User: The target is an arrestin-like N-terminal domain-containing protein from Thermogutta sp., and the binder is a 66-residue minibinder.

Target sequence: MEPTILVRLDSPRTTFQPGETLSGEFRLEGATREQLRAVELSVLWYTDGKGDQDLHVRHFERWAPETGDVIIPGRAFRFSTVLPKSPLSYDGLILRIRWCLRLRVFLKEGGEVHEEIPFRLGRTAPARVKLA

Starting design: QSFLDDLDKYILENPDFPQDIKDVLEEYYRAVKRGGKDSEEAKRIFESLVELYIAWEEEQERKAQQ

The two are predicted to dock like this:
């Protein structure tokens, strides 16, 4: 039985401006409290390309029973962070800057489940559909 | 990693590549040597490098479309 991570952002948008608050909630379904080693939430950017990605974490939260945190499956956990000024999302020739919210759930028996919610940091993205 | 590899290659192949970007790249590698790529210093310099490179690449793209 594999737990499911449900994430809901307060804003229905996928593009945010520098300095704006990224906030929302997540829940864990299909797991018991005893199965969980830790939950981590990251807001991060990375360069996209061949090979390994270098992750640049700008906001980080961790919950672990070993440190006295209470993880209750099915309960919503709130998060909120102010997005930085830079770097903005970018799609260039050799450089691509991607932003995401990332949830990782680590299991006591080993392994992990994760969920990524991509978003754009910068000016409101142009409509993907250009005039025909 | 992929970006830095491509950047190093572009610098070798382009003698007119901006010196200010080369200087920041050198500073980045020195910071990595001092505290590793995950140090706060290295991360700040990498962000600066990325910003400078983006400005330069956008200018090259604009010129290529004229």
């Amino acid at each position: 039985m594999e737990p499911t991570i449900l994430v809901r952002l307060d804003s229905p948008r996928t593009t945010f401006q520098p300095g704006e608050t990224l906030s929302g909630e997540f829940r864990l379904e299909g797991a018991t409290r005893e199965q969980l080693r830790a939950v981590e939430l990251s807001v991060l950017w990375y360069t996209d390309g061949k090979g390994d990605q270098d992750l640049h974490v700008r906001h980080f939260e961790r919950w672990a029973p070993e440190t006295g945190d209470v993880i209750i499956p099915g309960r919503a956990f709130r998060f909120s962070t102010v997005l930085p000024k830079s770097p903005l999302s970018y799609d260039g020739l050799i450089l691509r800057i991607r932003w995401c919210l990332r949830l990782r759930v680590f299991l006591k028996e080993g392994g992990e489940v994760h969920e990524e919610i991509p978003f754009r940091l910068g000016r409101t993205a142009p409509a993907r559909v250009k005039l025909a | 990693q992929s970006f830095l590899d491509d950047l190093d290659k572009y610098i070798l192949e382009n003698p007119d590549f901006p010196q200010d970007i080369k200087d920041v790249l050198e500073e980045y590698y020195r910071a990595v040597k001092r505290g590793g790529k995950d140090s706060e210093e290295a991360k700040r310099i990498f962000e600066s490098l990325v910003e400078l490179y983006i400005a330069w690449e956008e200018e090259q793209e604009r010129k290529a479309q004229q």

How does this design sit on the target?

Model: All structures and binding effects here are computed, and none is an experimental measurement.

Helix 3 of the binder makes most of the contacts. Its F46 lies against target W45, T47 and H56. Binder E47 forms a salt bridge with target R58 and, like E51, hydrogen-bonds to target S86. Further along, binder V50, Y53, I54, E57 and E58 cover a largely hydrophobic loop running from target Y90 to I97. From helix 1, binder F3 and D6 reach the same loop, while K37 pairs with target D54.

User: The first trial substitutes F to L at position 46. What happens?

Model: The predicted effect is negative. F46 spans target W45, T47 and H56, whereas leucine reaches only H56, and binder E47 loses touch with target P87. The smaller side chain probably cannot cover this surface as a flat aromatic ring does. The starting design remains the baseline.

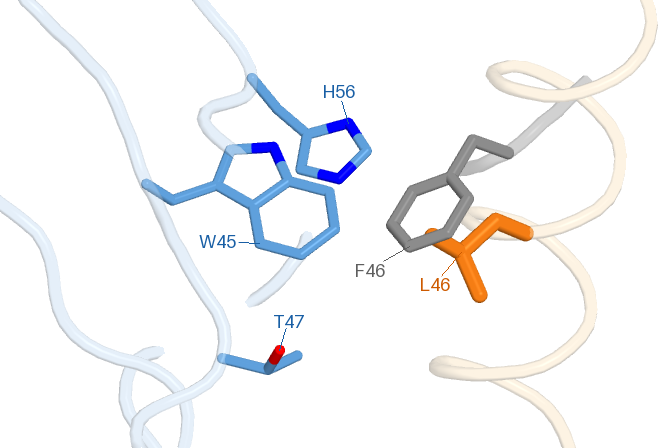
F to L at position 46 beside target W45, T47 and H56, with the old side chain gray, the new one orange and target residues blue. Throughout, dashed lines are the polar contacts of just the one model drawn; the text goes by what most predictions agree on, which may be fewer bonds.

User: What about L to D at position 7 with F to W at position 46?

Model: The pair is predicted to destabilize the complex strongly. No reliable binding arrangement emerges, so the new contacts are unknown. Aspartate puts a charge where leucine grazes target I94, and tryptophan may be too bulky for the space F46 occupies. Either could be responsible.

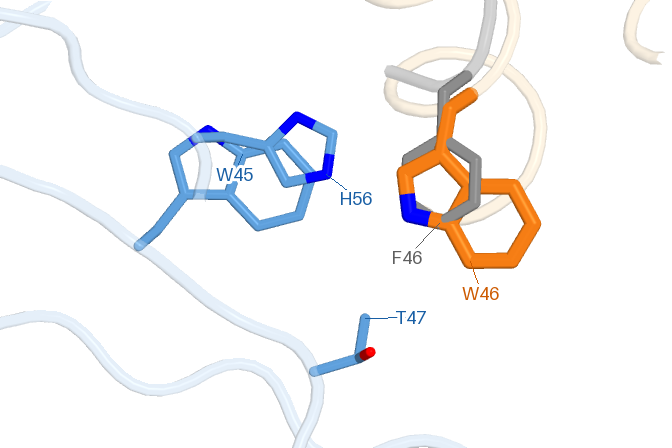
F to W at position 46, overlaid on the earlier pose, with target W45, T47 and H56.

User: And D to K at position 6?

Model: This is predicted to stabilize the complex, and it becomes the baseline. Like aspartate, lysine touches target I94, and binder L7 now settles against I94 too. Lysine's long hydrocarbon stem may suit that hydrophobic neighbor better. The gain comes despite its positive charge lying near target R96.

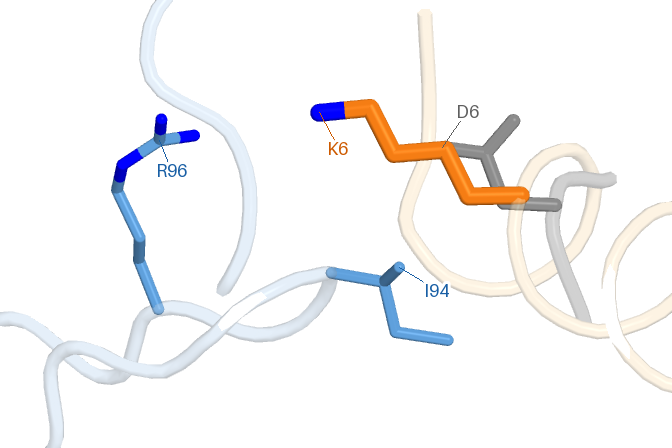
D to K at position 6, with target I94 and R96.

User: How does L to K at position 7 fare with E to S at position 51?

Model: The predicted effect is strongly negative, and the binder's placement becomes uncertain. In the baseline, L7 rests on target I94 and E51 hydrogen-bonds to target S86. Lysine adds charge at a hydrophobic contact, and serine may be too short for that bond, but their effects cannot be separated.

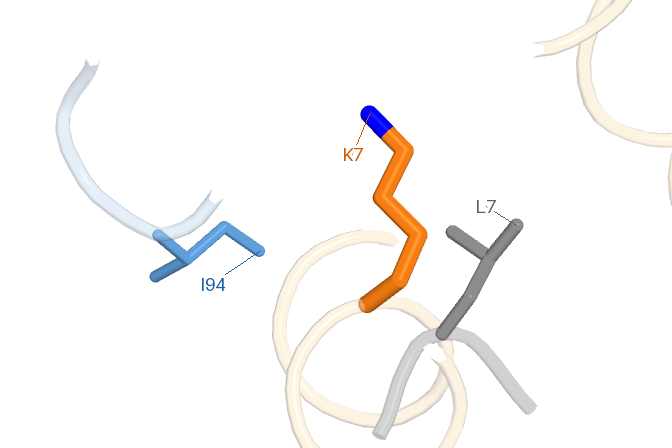
L to K at position 7, with target I94.

User: What does F to M at position 3 do?

Model: It is predicted to destabilize the complex considerably. Methionine touches target I94 and L95 just as phenylalanine does, while binder Y10 replaces K6 against I94. These contacts hardly explain so large a loss, though a flexible chain may fill the site less well than the phenyl ring.

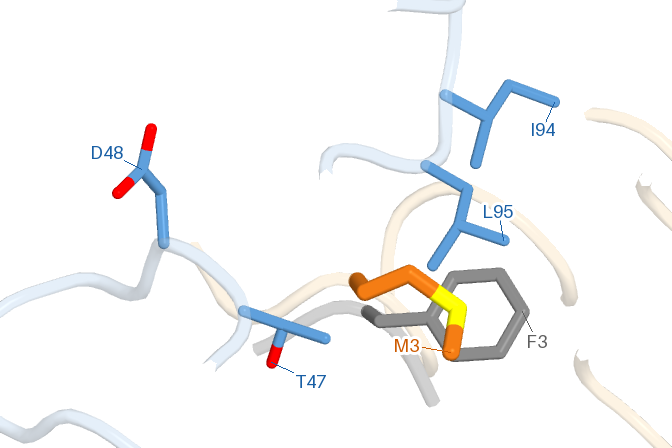
F to M at position 3, with target T47, D48, I94 and L95.

User: Suppose we combine L to F at position 7 and Y to W at position 53.

Model: The predicted effect is negative and large. W53 keeps the tyrosine's contacts with target I94 and L95, but F7 only brushes I94, where leucine sits snugly. Larger rings may crowd each other around this loop, although neither substitution can be blamed individually.

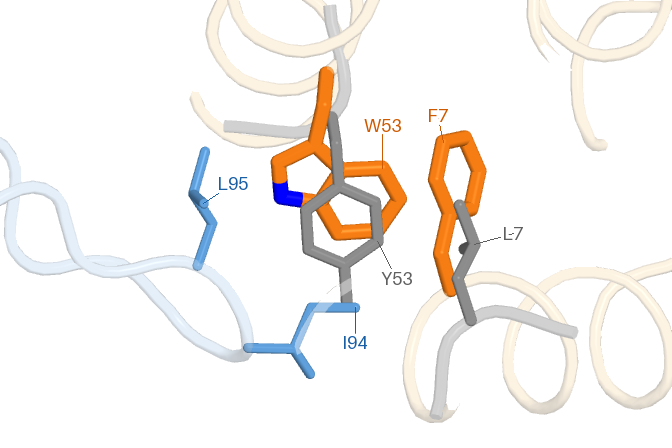
Y to W at position 53 and L to F at position 7, with target I94 and L95.

User: What about S to R at position 2 with F to R at position 3?

Model: Together they are predicted to destabilize the complex severely. The binder adopts a different pose, and neither arginine holds a lasting contact with the target. S2 only skims target D48 in the baseline, so losing F3's hydrophobic contact with I94 and L95 seems the likelier cause.

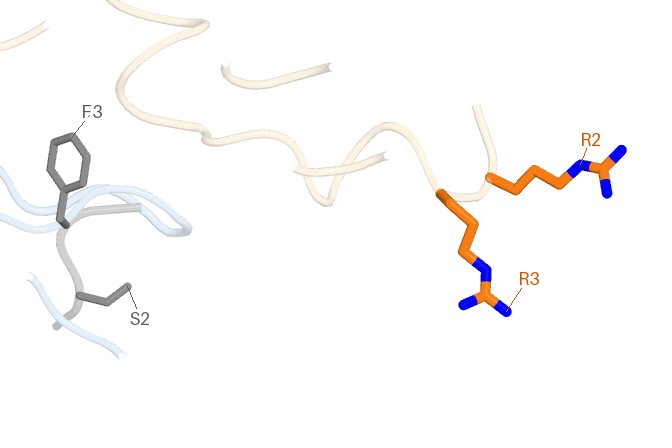
S to R at position 2 and F to R at position 3, with the old binder overlaid on the new pose.

User: And L to F at position 7 with E to M at position 58?

Model: Here the predicted effect is negative. F7 keeps the leucine's contact with target I94, M58 keeps the glutamate's with target Y90, and binder Y10 also reaches I94. The contacts offer no clear reason for the decline.

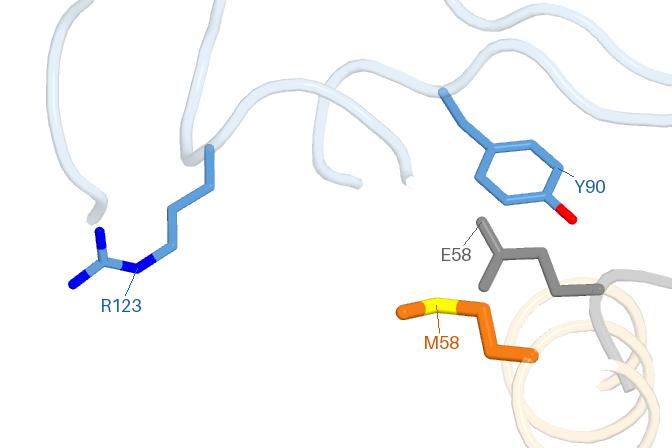
E to M at position 58, with target Y90 and R123.

User: What comes of K to A at position 6 with E to H at position 58?

Model: This pair is predicted to destabilize the complex. Alanine still touches target I94 and removes the like charge near R96. Histidine stays against target Y90, and binder K43 gains contact with target H56. Nothing there accounts for the loss, though alanine does offer I94 less surface. The baseline still differs from the start only by K6.

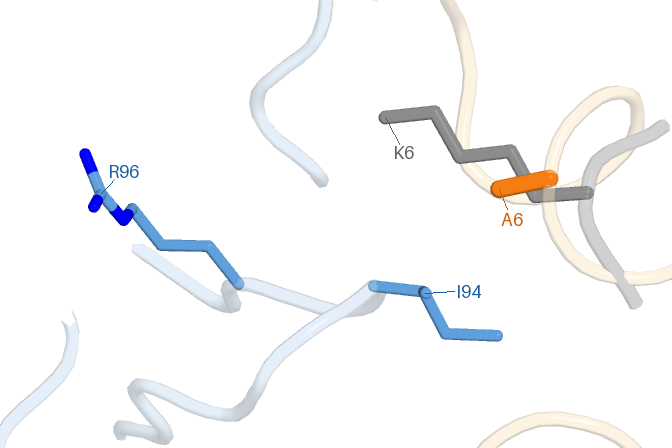
K to A at position 6, with target I94 and R96.

User: How about E to Q at position 47 with E to K at position 61?

Model: The predicted effect is positive, and both substitutions enter the baseline. Position 47 gives up its salt bridge with target R58, but glutamine stays against W45, touches P87 and hydrogen-bonds to S86, including its backbone. An amide can donate hydrogen bonds as well as accept them, which may suit this loop.

K61 only grazes target Y90, where E61 has no lasting contact. Elsewhere, binder K43 meets target H56 and bonds to the L55 backbone, while binder E58 bonds to Y90. The credit belongs to the pair.

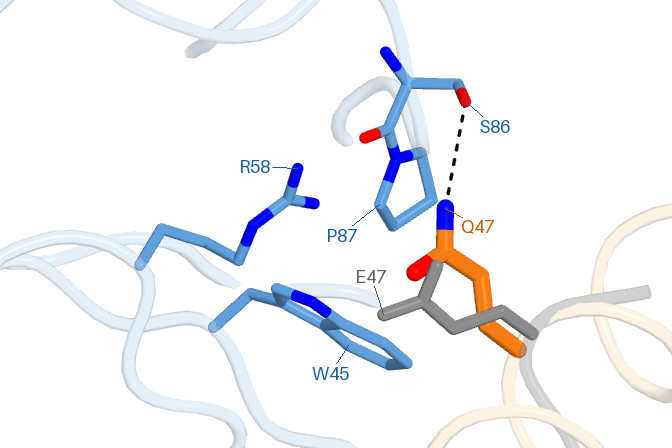
E to Q at position 47, with target W45, R58, S86 and P87.

User: What does F to D at position 46 do?

Model: It is predicted to destabilize the complex sharply. The ring's contacts with target W45, T47 and H56 vanish, and aspartate sits near the like charge of target D54. Binder K43, Q47 and V50 also lose contacts with target H56, P87 and L95, respectively. As with leucine, the result suggests that the ring supports the surrounding interface.

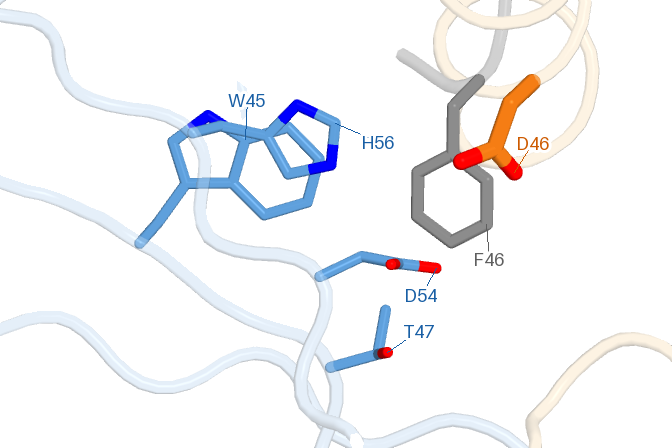
F to D at position 46, with target W45, T47, D54 and H56.

User: And F to H at position 3 with E to L at position 58?

Model: The predicted effect is strongly negative. Histidine leaves target I94 and L95 to hydrogen-bond with target D54, and binder K6 and Y53 lose I94, although Y10 gains it. Leucine still touches target Y90 but cannot hydrogen-bond to it. Both changes remove interactions, and the new polar contact apparently does not compensate.

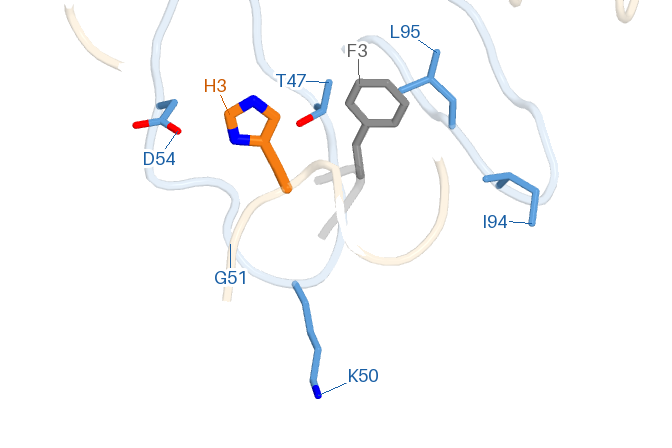
F to H at position 3, with target T47, K50, G51, D54, I94 and L95.

User: What about E to R at position 51?

Model: A large negative effect is predicted. Glutamate's hydrogen bond to target S86 disappears, and arginine finds no stable partner. Binder K43 also lets go of target L55 and H56, and Q47 of P87. S86 seems to favor an acceptor with glutamate's reach, which arginine cannot supply.

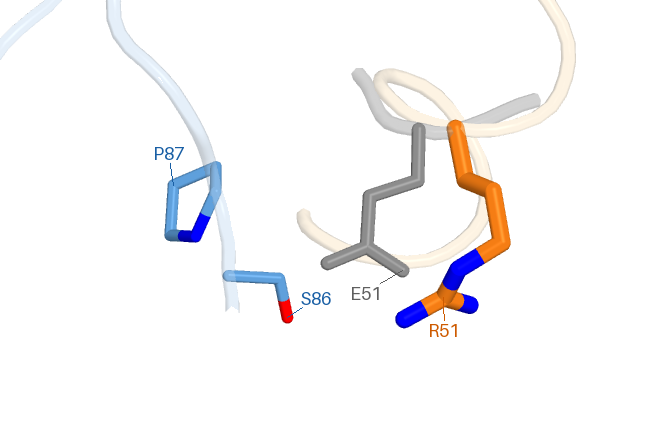
E to R at position 51, with target S86 and P87.

User: How does F to Y at position 3 fare with E to D at position 57?

Model: Though chemically conservative, the pair is predicted to destabilize the complex greatly, and it yields no dependable pose. In the baseline, E57 lies along target Y90, G92 and L93, hydrogen-bonding to Y90 and the L93 backbone. The shorter aspartate may not reach them, while tyrosine adds a hydroxyl where F3 meets target I94 and L95. Either could matter.

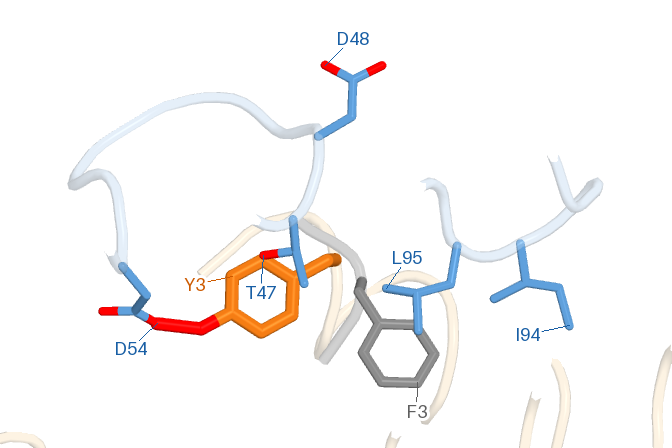
F to Y at position 3, with target T47, D48, D54, I94 and L95.

User: And E to T at position 13?

Model: The predicted effect is roughly neutral. Neither side chain at this helix 1 position engages the target consistently. Binder Q47 gains a hydrogen bond to target R58 without an evident benefit, and the baseline keeps E13.

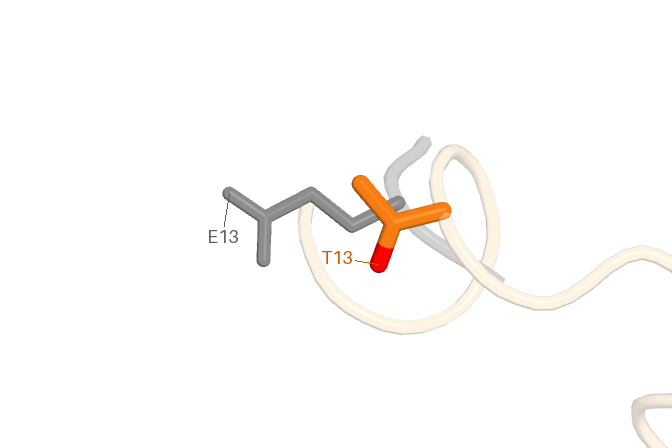
E to T at position 13, with no target residue close enough to show.

User: What happens with Q to D at position 47?

Model: This is predicted to destabilize the complex substantially. Aspartate forms a salt bridge with target R58 but loses glutamine's contacts with W45 and P87 and its bonds to S86. Binder K43 slips off target L55 and H56, and V50 off L95, although S2 and K6 pick up target D48. Since glutamine also improves on glutamate in its paired trial, fitting the S86 loop appears more valuable than pairing with R58.

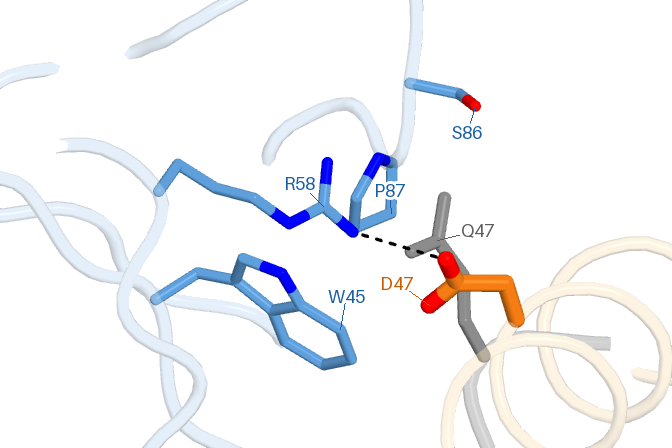
Q to D at position 47, with target W45, R58, S86 and P87.

User: What about Q to M at position 1 with I to V at position 54?

Model: The pair is predicted to stabilize the complex and becomes the baseline. The binder's first residue remains peripheral, brushing target D48 instead of G49 and K50. Valine keeps isoleucine's contact with target Y90 but loses L95. A smaller side chain might let the helix seat more comfortably, but the contacts neither explain the gain nor show which substitution provides it.

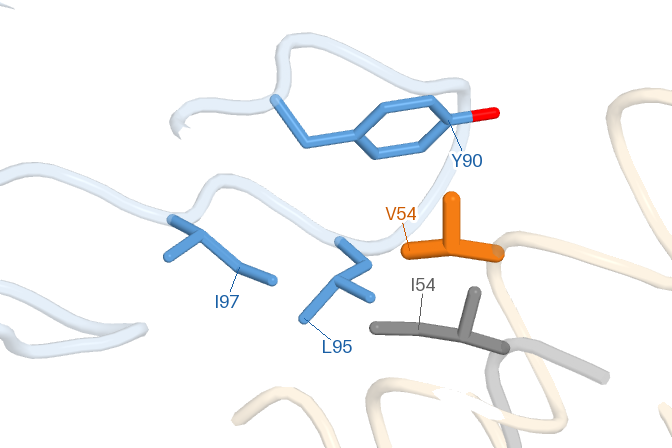
I to V at position 54, with target Y90, L95 and I97.

User: Which design is best overall?

Model: It is this latest baseline, which carries M1, K6, Q47, V54 and K61. Relative to the start, its predicted effect is strongly positive, and its interface is modelled with confidence.

Final design: MSFLDKLDKYILENPDFPQDIKDVLEEYYRAVKRGGKDSEEAKRIFQSLVELYVAWEEEQKRKAQQ

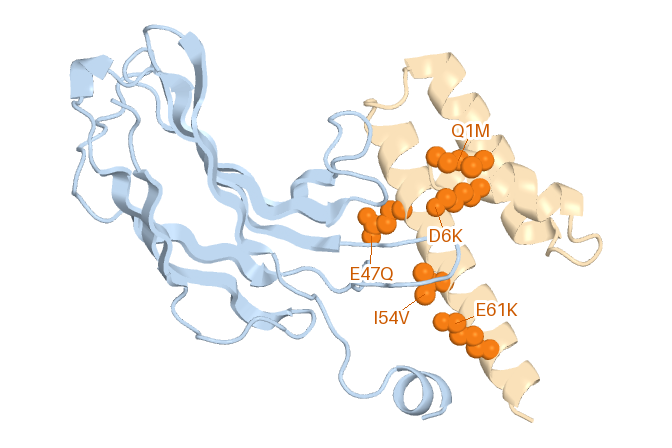
The final complex, with the target pale blue, the binder pale orange and side chains that differ from the start as orange spheres.

User: So what does this target want from a binder?

Model: The predictions favor hydrophobic cover for target I94 and L95, supplied by binder F3 and Y53, with L7 and the stem of K6 against I94. Binder V50 covers target W45, L95 and I97, and a second phenylalanine, F46, spans W45, T47 and H56. Both phenylalanines are disfavored for replacement, even by another hydrophobic residue.

Around that core, the predictions favor polar side chains with enough reach: Q47 and E51 for target S86, K43 for the L55 backbone, and E57 and E58 for Y90, with V54 alongside. The evidence for positions 7, 53, 54, 57 and 58 comes from paired substitutions and is less certain, while 43 and 50 are untested.

The changes to avoid, according to the predictions, are charge at positions 3, 7 or 46, larger rings at 7 and 53, arginine at 51, and shortening position 47 to aspartate, even though it forms a salt bridge with target R58.